# Mutating a minibinder against carbon monoxide dehydrogenase

The surface this binder covers is a patch of loops and neighbouring helices, where phenylalanine, isoleucine, methionine and valine side chains lie among serines, glycines and lysines. It belongs to a protein annotated as carbon monoxide dehydrogenase from unclassified Thermoplasmatales, and the sequence may represent just one domain.

Target sequence: MQFNGEFEVAAPIKEVYSFLSDIDKIIAIIPDLLSVEKIDANSSRLSVKAGLSFIKGKFNLLFEIKDRKEDDSVAVSARGSGSGSSLDLKASYALRPVDAGKTAVSWNVEMTMGGMVASMGSRVLNGAAEKYIKTLTASFQRSFEDGTKQ

Starting binder, 92 residues: SNGLKFTERELERRLDRALARAPLDPEDRQDHEDAAVTAVNIYRQGRRARTRRQRRRAKSNARWILPQVAGLPDPGVRDLIIEALQQVAALQ

Structure prediction before any mutation:
């Protein structure tokens, strides 16, 4: 499955890059995060509640920042398993200044799910993934509102 | 015929009718619709299974989904999904 889009953030590009390149800050906006075991500046082991429609359960993921280009882009991956299912996710975020206080973020997500969750079918899985991405994008944008800085 | 009491089309129609009657908020409606689509997919797997391996896979999928749908708030949709998946889980 592949998804892409663009949104704007009310922050200068250096601030947006600083957020995306800090593994602790990125992880903090993940919905339904149960636990974090930090490995280093580039990787953490996560446990998350499944965010796939009506599905209950959890995934244990290795989350990695795979590449950083200062004030330009960040690439991440998450891979792991849970509840008889597997996930392999790669995402990239490209930054572009709109003006001094606003940044455009172009994103691309490539996702593969396998095992028992695949029985839901591609229509259900695509819809659930899109909803999850929309929630994550909204949380990211809120991180830069005046009352939620840092 | 083989322990499955619905055709694929009959199950779809019953679920569509139950969904249309259910007084659900948009978020709950989406969950019930997704669960219904999932149940029809698994029921189809059960009906079309020709080998022992295919039957085992359909049964495993049904058993995995059953606890996930038990908490759905609309009994009309929920109970029909459970009935359908229990039939698949019971295939010989």
């Amino acid at each position: 499955m592949q998804f892409n889009g663009e949104f704007e953030v009310a922050a200068p590009i250096k601030e947006v890059y600083s957020f995306l390149s800090d593994i602790d800050k990125i992880i903090a906006i993940i919905p339904d995060l149960l636990s974090v075991e930090k490995i280093d500046a580039n990787s953490s082991r996560l446990s998350v509640k499944a965010g796939l429609s009506f599905i209950k359960g959890k995934f244990n993921l290795l989350f990695e920042i795979k590449d950083r280009k200062e004030d330009d882009s960040v690439a991440v991956s998450a891979r792991g398993s849970g509840s008889g299912s597997s996930l392999d996710l790669k995402a990239s975020y490209a930054l572009r200044p709109v003006d001094a206080g606003k940044t455009a973020v172009s994103w691309n997500v490539e996702m593969t799910m396998g095992g028992m969750v695949a029985s839901m079918g591609s229509r259900v899985l695509n819809g659930a993934a899109e909803k999850y991405i929309k929630t994550l994008t909204a949380s990211f944008q809120r991180s830069f509102e005046d009352g939620t800085k840092q | 015929s083989n322990g499955l009491k619905f055709t694929e089309r009959e199950l779809e129609r019953r679920l569509d009718r139950a969904l249309a009657r259910a007084p659900l908020d948009p978020e709950d409606r989406q969950d019930h619709e997704d669960a219904a689509v999932t149940a029809v997919n698994i029921y189809r797997q059960g009906r079309r299974a020709r080998t022992r391996r295919q039957r085992r896979r359909a049964k495993s999928n049904a058993r995995w989904i059953l606890p996930q749908v038990a908490g759905l708030p609309d009994p009309g949709v929920r109970d029909l999904i459970i009935e359908a998946l229990q039939q698949v889980a019971a295939l010989q």

The binder meets the target with its second and third helices. Each mutant is compared with the parent, meaning the best design so far. All structures and binding outcomes here are computed, and none has been measured.

## p.Glu27Asp/p.Pro67Val

The modelled interface improves. On the binder's helix 2, Glu27 only grazes the target's Lys131, whereas the shorter Asp27 forms a salt bridge with it. Position 67 has no lasting target contact as either residue, though removing a proline may steady helix 3. Either mutation could be responsible, and both pass into the new parent.

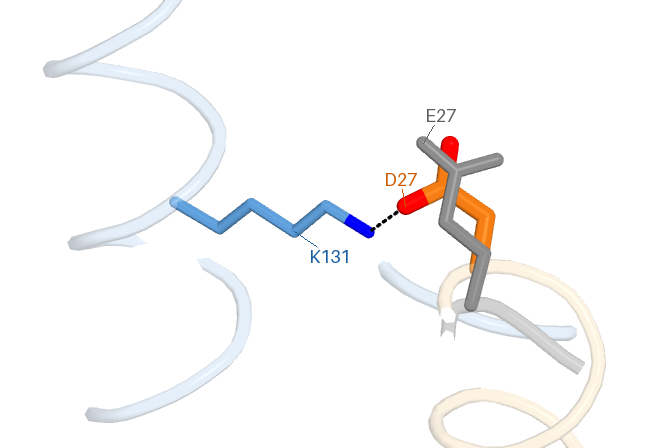
Close-up of p.Glu27Asp beside Lys131, with the old side chain in gray, the new one in orange and target residues in blue. Here and below, any dashes link polar atoms that lie close in one sampled model; a bond that most other predictions lack is treated as absent in the text.

## p.Ile42Val

Predicted affinity is essentially unchanged. Isoleucine and valine at this helix 2 position both just brush the target's Ser119, so trimming a carbon has little contact to disturb. The parent stays.

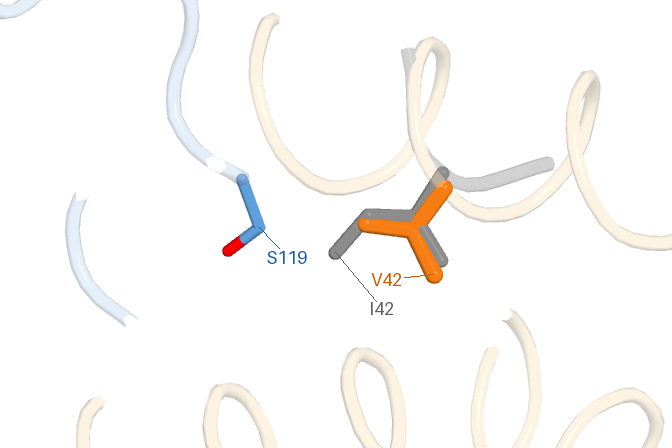
Close-up of p.Ile42Val with the target's Ser119.

## p.Asp31Thr/p.Asp34Glu/p.Asn41Asp/p.Trp64His

This mutant is far inferior by the score and is dropped. On helix 3, Trp64 lies against the target's Ile55, Met116 and Val117 and hydrogen-bonds to the Ser83 backbone; the smaller histidine retains only Met116. On helix 2, Thr31 loses the target's Ser53, Glu34 loses Phe54, and Asp41 remains at the fringe of Met120. Thinner packing is a plausible cause, but the blame cannot be assigned to one mutation.

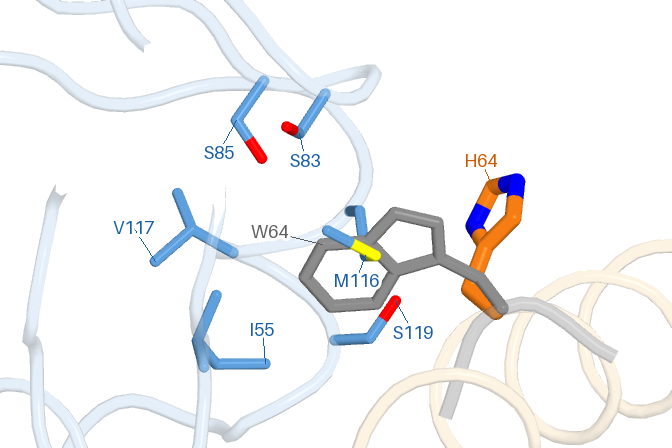
Close-up of p.Trp64His with the target's Ile55, Ser83, Ser85, Met116, Val117 and Ser119.

## p.Asp31Gly

The score is about level with the parent's. Asp31 rests against the target's Ser53 and Phe54, which glycine hardly reaches. Aspartate apparently adds little here, and the parent is retained.

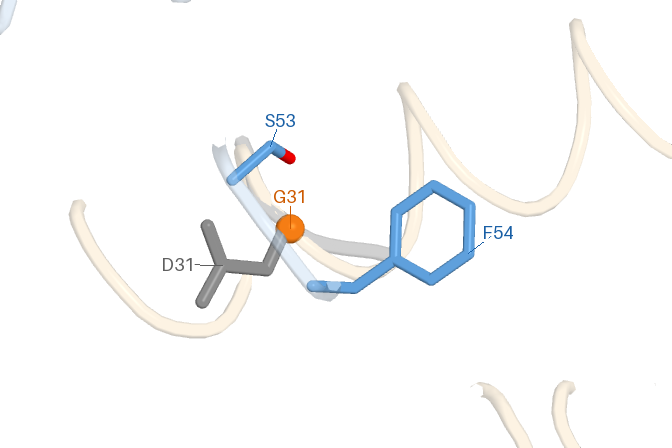
Close-up of p.Asp31Gly with the target's Ser53 and Phe54.

## p.Trp64Gln/p.Ile65Leu

Predicted affinity holds steady, so neither mutation is adopted. Gln64 gives up the tryptophan's contacts with the target's Ile55, Val117 and Ser83, but sits against Gly84 and Met116 and hydrogen-bonds to the Met116 backbone. Leu65 keeps Phe54 and adds Met116. Elsewhere, the binder gains contact with Ser119 and loses the Lys131 salt bridge. The gains may offset the losses, and with this partner mutation a large ring at 64 is dispensable.

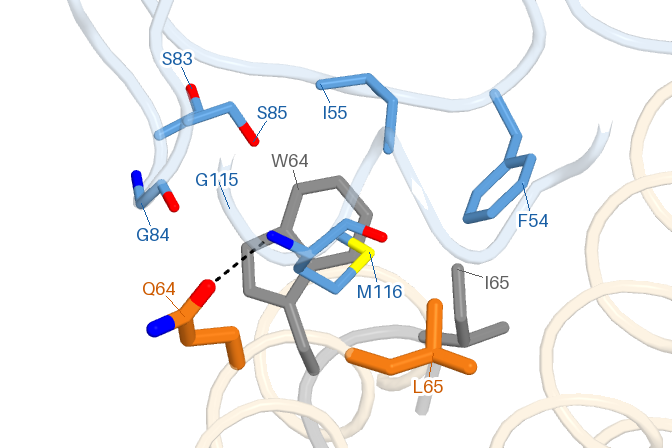
Close-up of p.Trp64Gln/p.Ile65Leu with target residues including Phe54, Ile55, Ser83, Gly84 and Met116.

## p.Asp31His

Predicted affinity is higher, and His31 joins the parent. The histidine lies against the target's Ser53, while the aspartate touches both Ser53 and Phe54. No new interaction appears, so the contacts leave the gain unexplained.

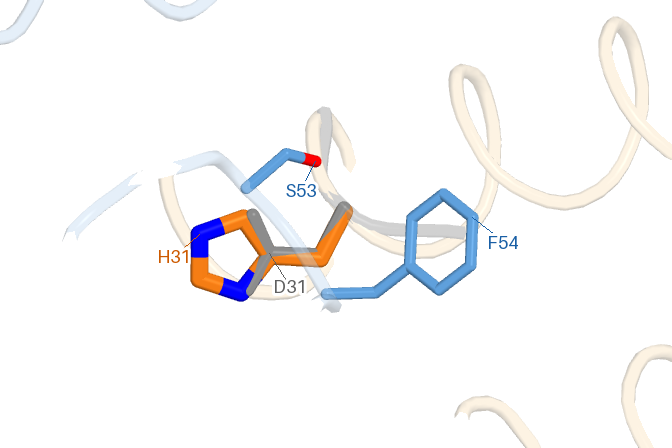
Close-up of p.Asp31His with the target's Ser53 and Phe54.

## p.Glu12Arg/p.Asp27Glu

The modelled interface is neither better nor worse, and the parent stands. Position 12, on helix 1, makes no sustained target contact before or after. Restoring Glu27 reduces the salt bridge with the target's Lys131 to a glancing touch. Unless Arg12 compensates indirectly, that bridge is worth little.

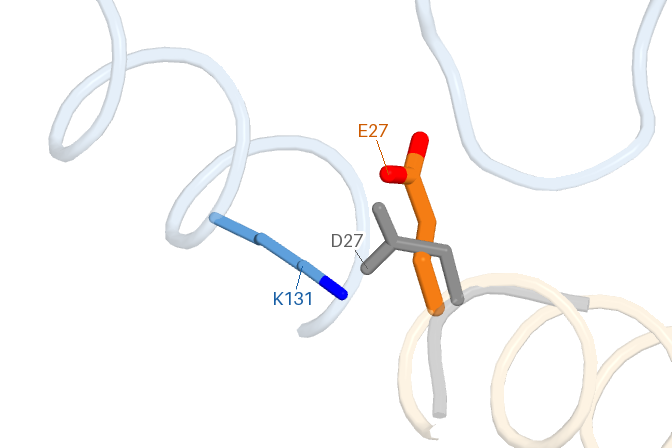
Close-up of p.Asp27Glu with the target's Lys131.

## p.His31Thr/p.Gln68Met

The modelled interface deteriorates, and the pair is discarded. Thr31 touches the target's Ser53 as histidine does. On helix 3, Met68 keeps Phe54 and Ile55 and adds packing with Lys56 and Met116, but cannot reproduce glutamine's hydrogen bond to the Lys56 backbone. The binder's Trp64 also loses Ile55 and its bond to Ser83. Extra nonpolar contact may be a poor trade for these bonds, although removing His31 could also account for the decline.

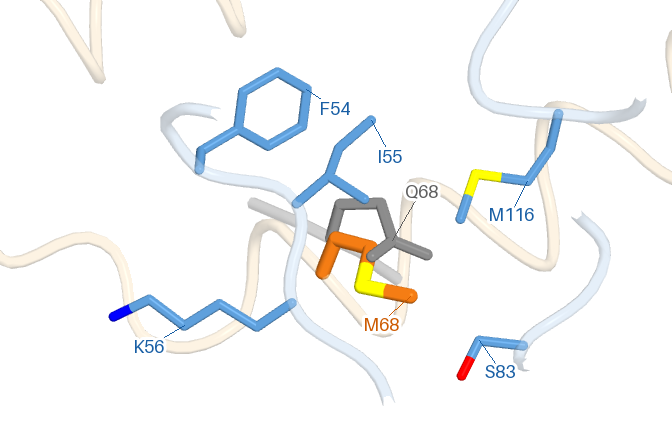
Close-up of p.Gln68Met with the target's Phe54, Ile55, Lys56, Ser83 and Met116.

## p.Ile42Val/p.Gly46Ala/p.Arg57Ala/p.Gln68Glu

This mutant is superior by the score and becomes the parent, with all four mutations. Glu68 preserves glutamine's packing on the target's Phe54 and Ile55 and its bond to the Lys56 backbone, and adds a bond to the Gly57 backbone. A carboxylate is well suited to accepting hydrogen bonds from a loop's NH groups. The binder's Asn41 now bonds to the backbone of Ser119 and Met120, while the Lys131 salt bridge disappears.

Val42 still only skims Ser119. Positions 46 and 57 have no persistent target contact, though alanine in place of Gly46 may stabilize helix 2. Glu68 is an appealing explanation, but its effect is not isolated.

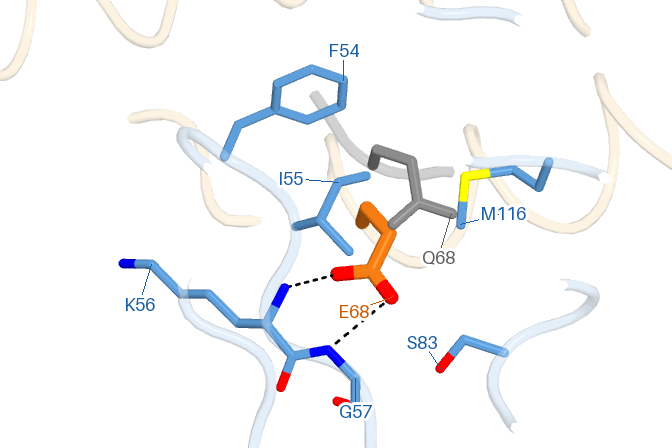
Close-up of p.Gln68Glu with the target's Phe54, Ile55, Lys56, Gly57, Ser83 and Met116.

## p.Ile65Met

There is no appreciable shift in predicted affinity. In this parent, Ile65 lies against the target's Met116, and the longer methionine reaches Phe54 as well. Other contacts shuffle, including the loss of the bond from the binder's Asn41 to Met120. The position seems tolerant of different hydrophobic side chains, and isoleucine stays.

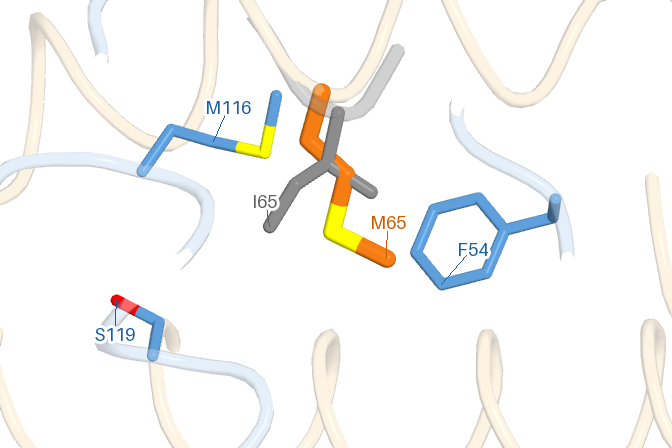
Close-up of p.Ile65Met with the target's Phe54, Met116 and Ser119.

## p.His31Glu

By the score, mutant and parent are comparable. His31 by now touches both Ser53 and Phe54 of the target. Glutamate does the same and adds a salt bridge to Lys56, and the binder's Asp27 regains Lys131. Such ion pairs may earn little because water competes for the charges. His31 is kept.

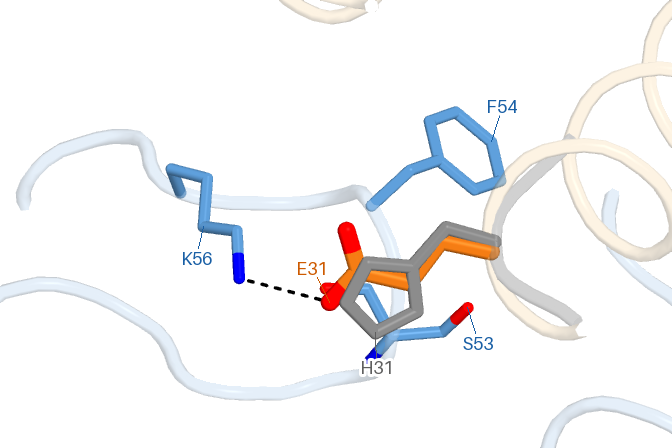
Close-up of p.His31Glu with the target's Ser53, Phe54 and Lys56.

## p.Asn61Tyr/p.Glu68Asp

Predicted affinity is much lower, and the mutant is rejected. The prediction finds no reliable placement for the binder, so only the old contacts offer clues. On helix 3, Asn61 bonds to the backbone of the target's Met116, where tyrosine may be too bulky. Aspartate keeps the charge of Glu68 but may be too short to reach the Lys56 and Gly57 backbone. Either could be enough.

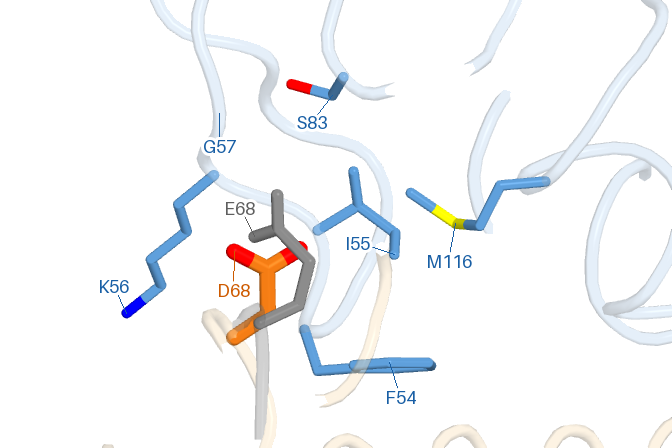
Close-up of p.Glu68Asp, laid onto the parent's pose, with the target's Phe54, Ile55, Lys56, Gly57, Ser83 and Met116.

## p.Ala35Ser

The modelled interface deteriorates sharply, leaving the parent in place. Ala35, on helix 2, sits against the target's Phe54, and with serine there the binding arrangement becomes uncertain. The mutation adds only a hydroxyl, which suggests that this spot beside the aromatic ring has little room for a polar group. Serine's weaker preference for helices may contribute.

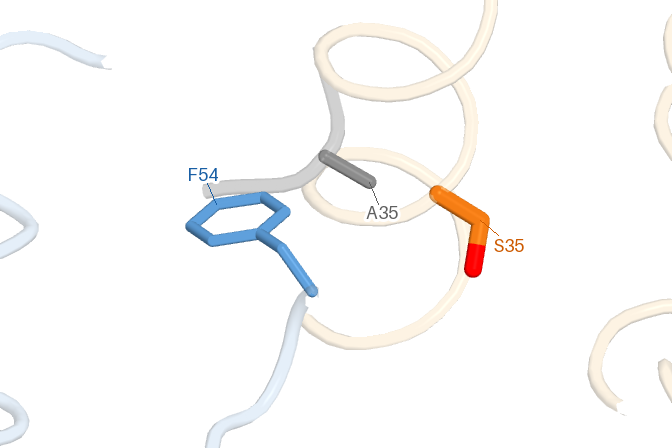
Close-up of p.Ala35Ser with the target's Phe54.

## p.Thr38Phe

The mutant is markedly inferior by the score and is set aside. Thr38, on helix 2, nestles against the target's Phe54 and Met120. Phenylalanine keeps both and adds Ser119, but the binder's Asn41 loses its bonds to the Ser119 and Met120 backbone, and Trp64 changes partners. The ring probably crowds the site and displaces its neighbours.

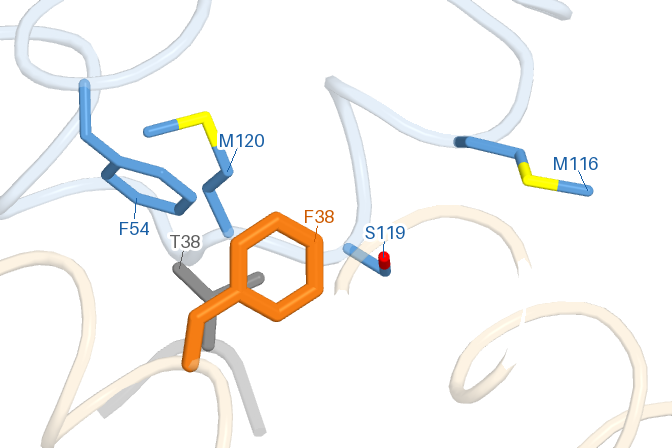
Close-up of p.Thr38Phe with the target's Phe54, Met116, Ser119 and Met120.

## p.Thr38Ser/p.Glu68Thr

Predicted affinity ends up far lower, and neither mutation is kept. The binder docks in a different pose. Ser38, lacking threonine's methyl group, has no stable target contact. Thr68 leaves the target's Phe54 to Gly57 loop, instead making a backbone hydrogen bond with Ser81 and touching Ser86. Shortening both side chains may remove support for the original pose, though their shares cannot be separated.

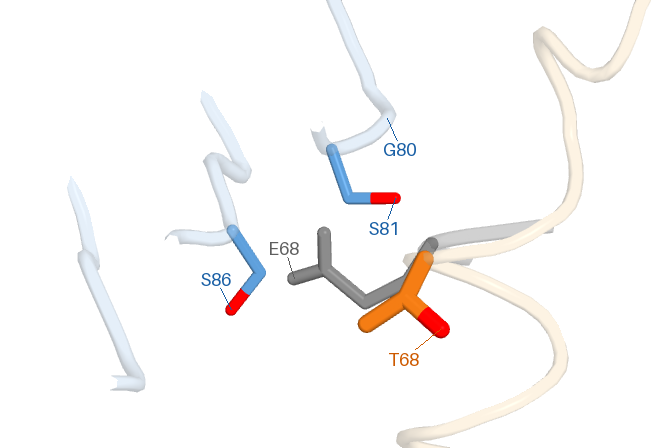
Close-up of p.Glu68Thr, with the old binder laid onto the new pose, showing the target's Gly80, Ser81 and Ser86.

## p.Asn41Asp

The modelled interface deteriorates severely, so Asn41 stays. Its amide can donate hydrogen bonds to the backbone carbonyls of the target's Ser119 and Met120. Aspartate has nearly the same shape but no donor, and is left grazing Gly121. The binder's Glu68 also loses its bond to Gly57. A negative charge facing carbonyl oxygens is the likely problem.

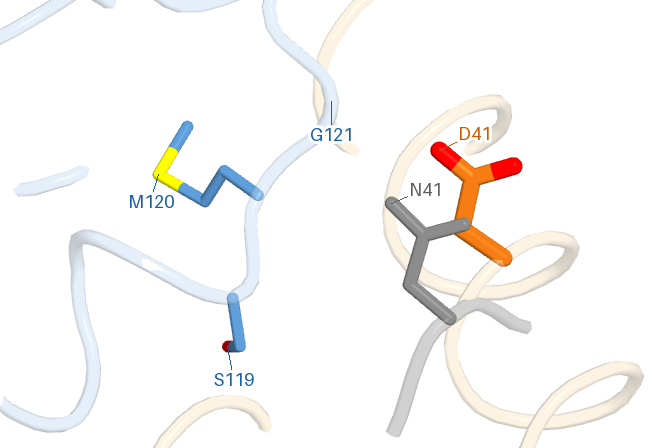
Close-up of p.Asn41Asp with the target's Ser119, Met120 and Gly121.

## p.Asn41Ser/p.Leu72Asp

By the score this pair is greatly inferior, and it goes no further. Ser41 still bonds to the backbone of the target's Ser119 but loses Met120. In a binder loop, Leu72 lightly touches Phe54, while Asp72 forms a salt bridge with Lys56. The new ion pair does not rescue the mutant, whose decline may stem from the shorter donor, the lost leucine or both.

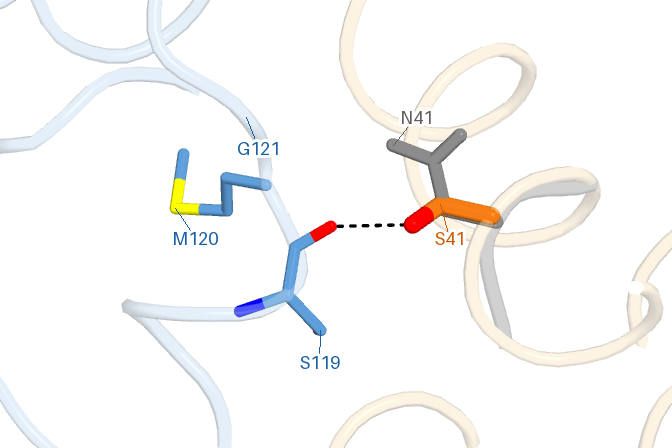
Close-up of p.Asn41Ser with the target's Ser119, Met120 and Gly121.

## p.Glu68Arg

Predicted affinity is substantially lower, and the parent keeps Glu68. Arginine still lies along the target's Phe54 and Ile55, but the bonds to the Lys56 and Gly57 backbone vanish, as does the bond from the binder's Asn41 to Ser119. Arginine's side chain donates hydrogen bonds where this loop seems to need an acceptor, and its positive charge may be unwelcome near Lys56.

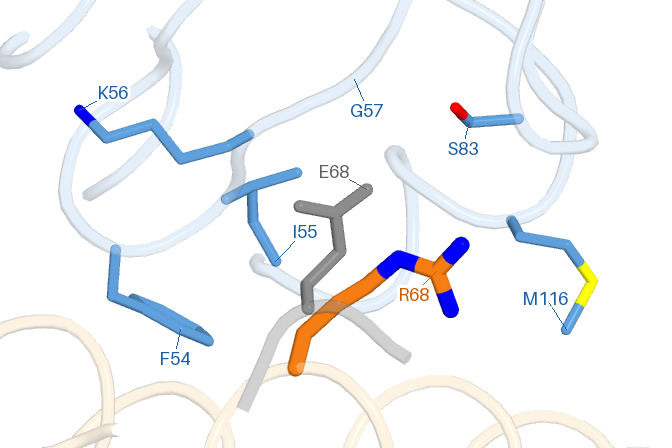
Close-up of p.Glu68Arg with the target's Phe54, Ile55, Lys56, Gly57, Ser83 and Met116.

## The best design and what the target wants

The best design carries p.Glu27Asp/p.Asp31His/p.Ile42Val/p.Gly46Ala/p.Arg57Ala/p.Pro67Val/p.Gln68Glu. It is far superior to the start by the score, and its interface is predicted with confidence.

Final binder: SNGLKFTERELERRLDRALARAPLDPDDRQHHEDAAVTAVNVYRQARRARTRRQRRAAKSNARWILVEVAGLPDPGVRDLIIEALQQVAALQ

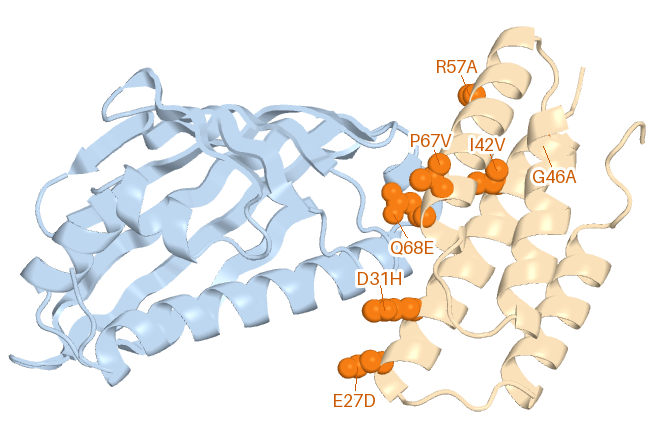
The whole final complex, with the target in pale blue, the binder in pale orange and side chains that differ from the start as orange spheres.

The predictions favor a close fit around the target's Phe54, supplied by the binder's His31, Asp34, Ala35, Thr38, Glu68 and Val69. Position 35 does best small and nonpolar, and position 38 with threonine's modest, branched shape. Asp34 also bonds to Ser53 and joins Val37 against Val124, although neither binder residue is tested alone.

They also favor side chains matched to the target's exposed backbone: an amide donor at 41 for Ser119 and Met120, and an acceptor of glutamate's length at 68 for Lys56 and Gly57. Asn61 bonds to the Met116 backbone, with Trp64 and Ile65 packed against that residue. There is more freedom at 65, which accepts methionine, and at 31, where histidine beats aspartate and glutamate does about as well as histidine.

The changes to avoid, according to these models, are a hydroxyl at 35, a large ring at 38, a negative charge at 41 and a positive charge at 68. Extra salt bridges to the target's lysines bring no clear predicted benefit, and should not be pursued at the expense of the fit around Phe54 or the hydrogen bonds to the backbone.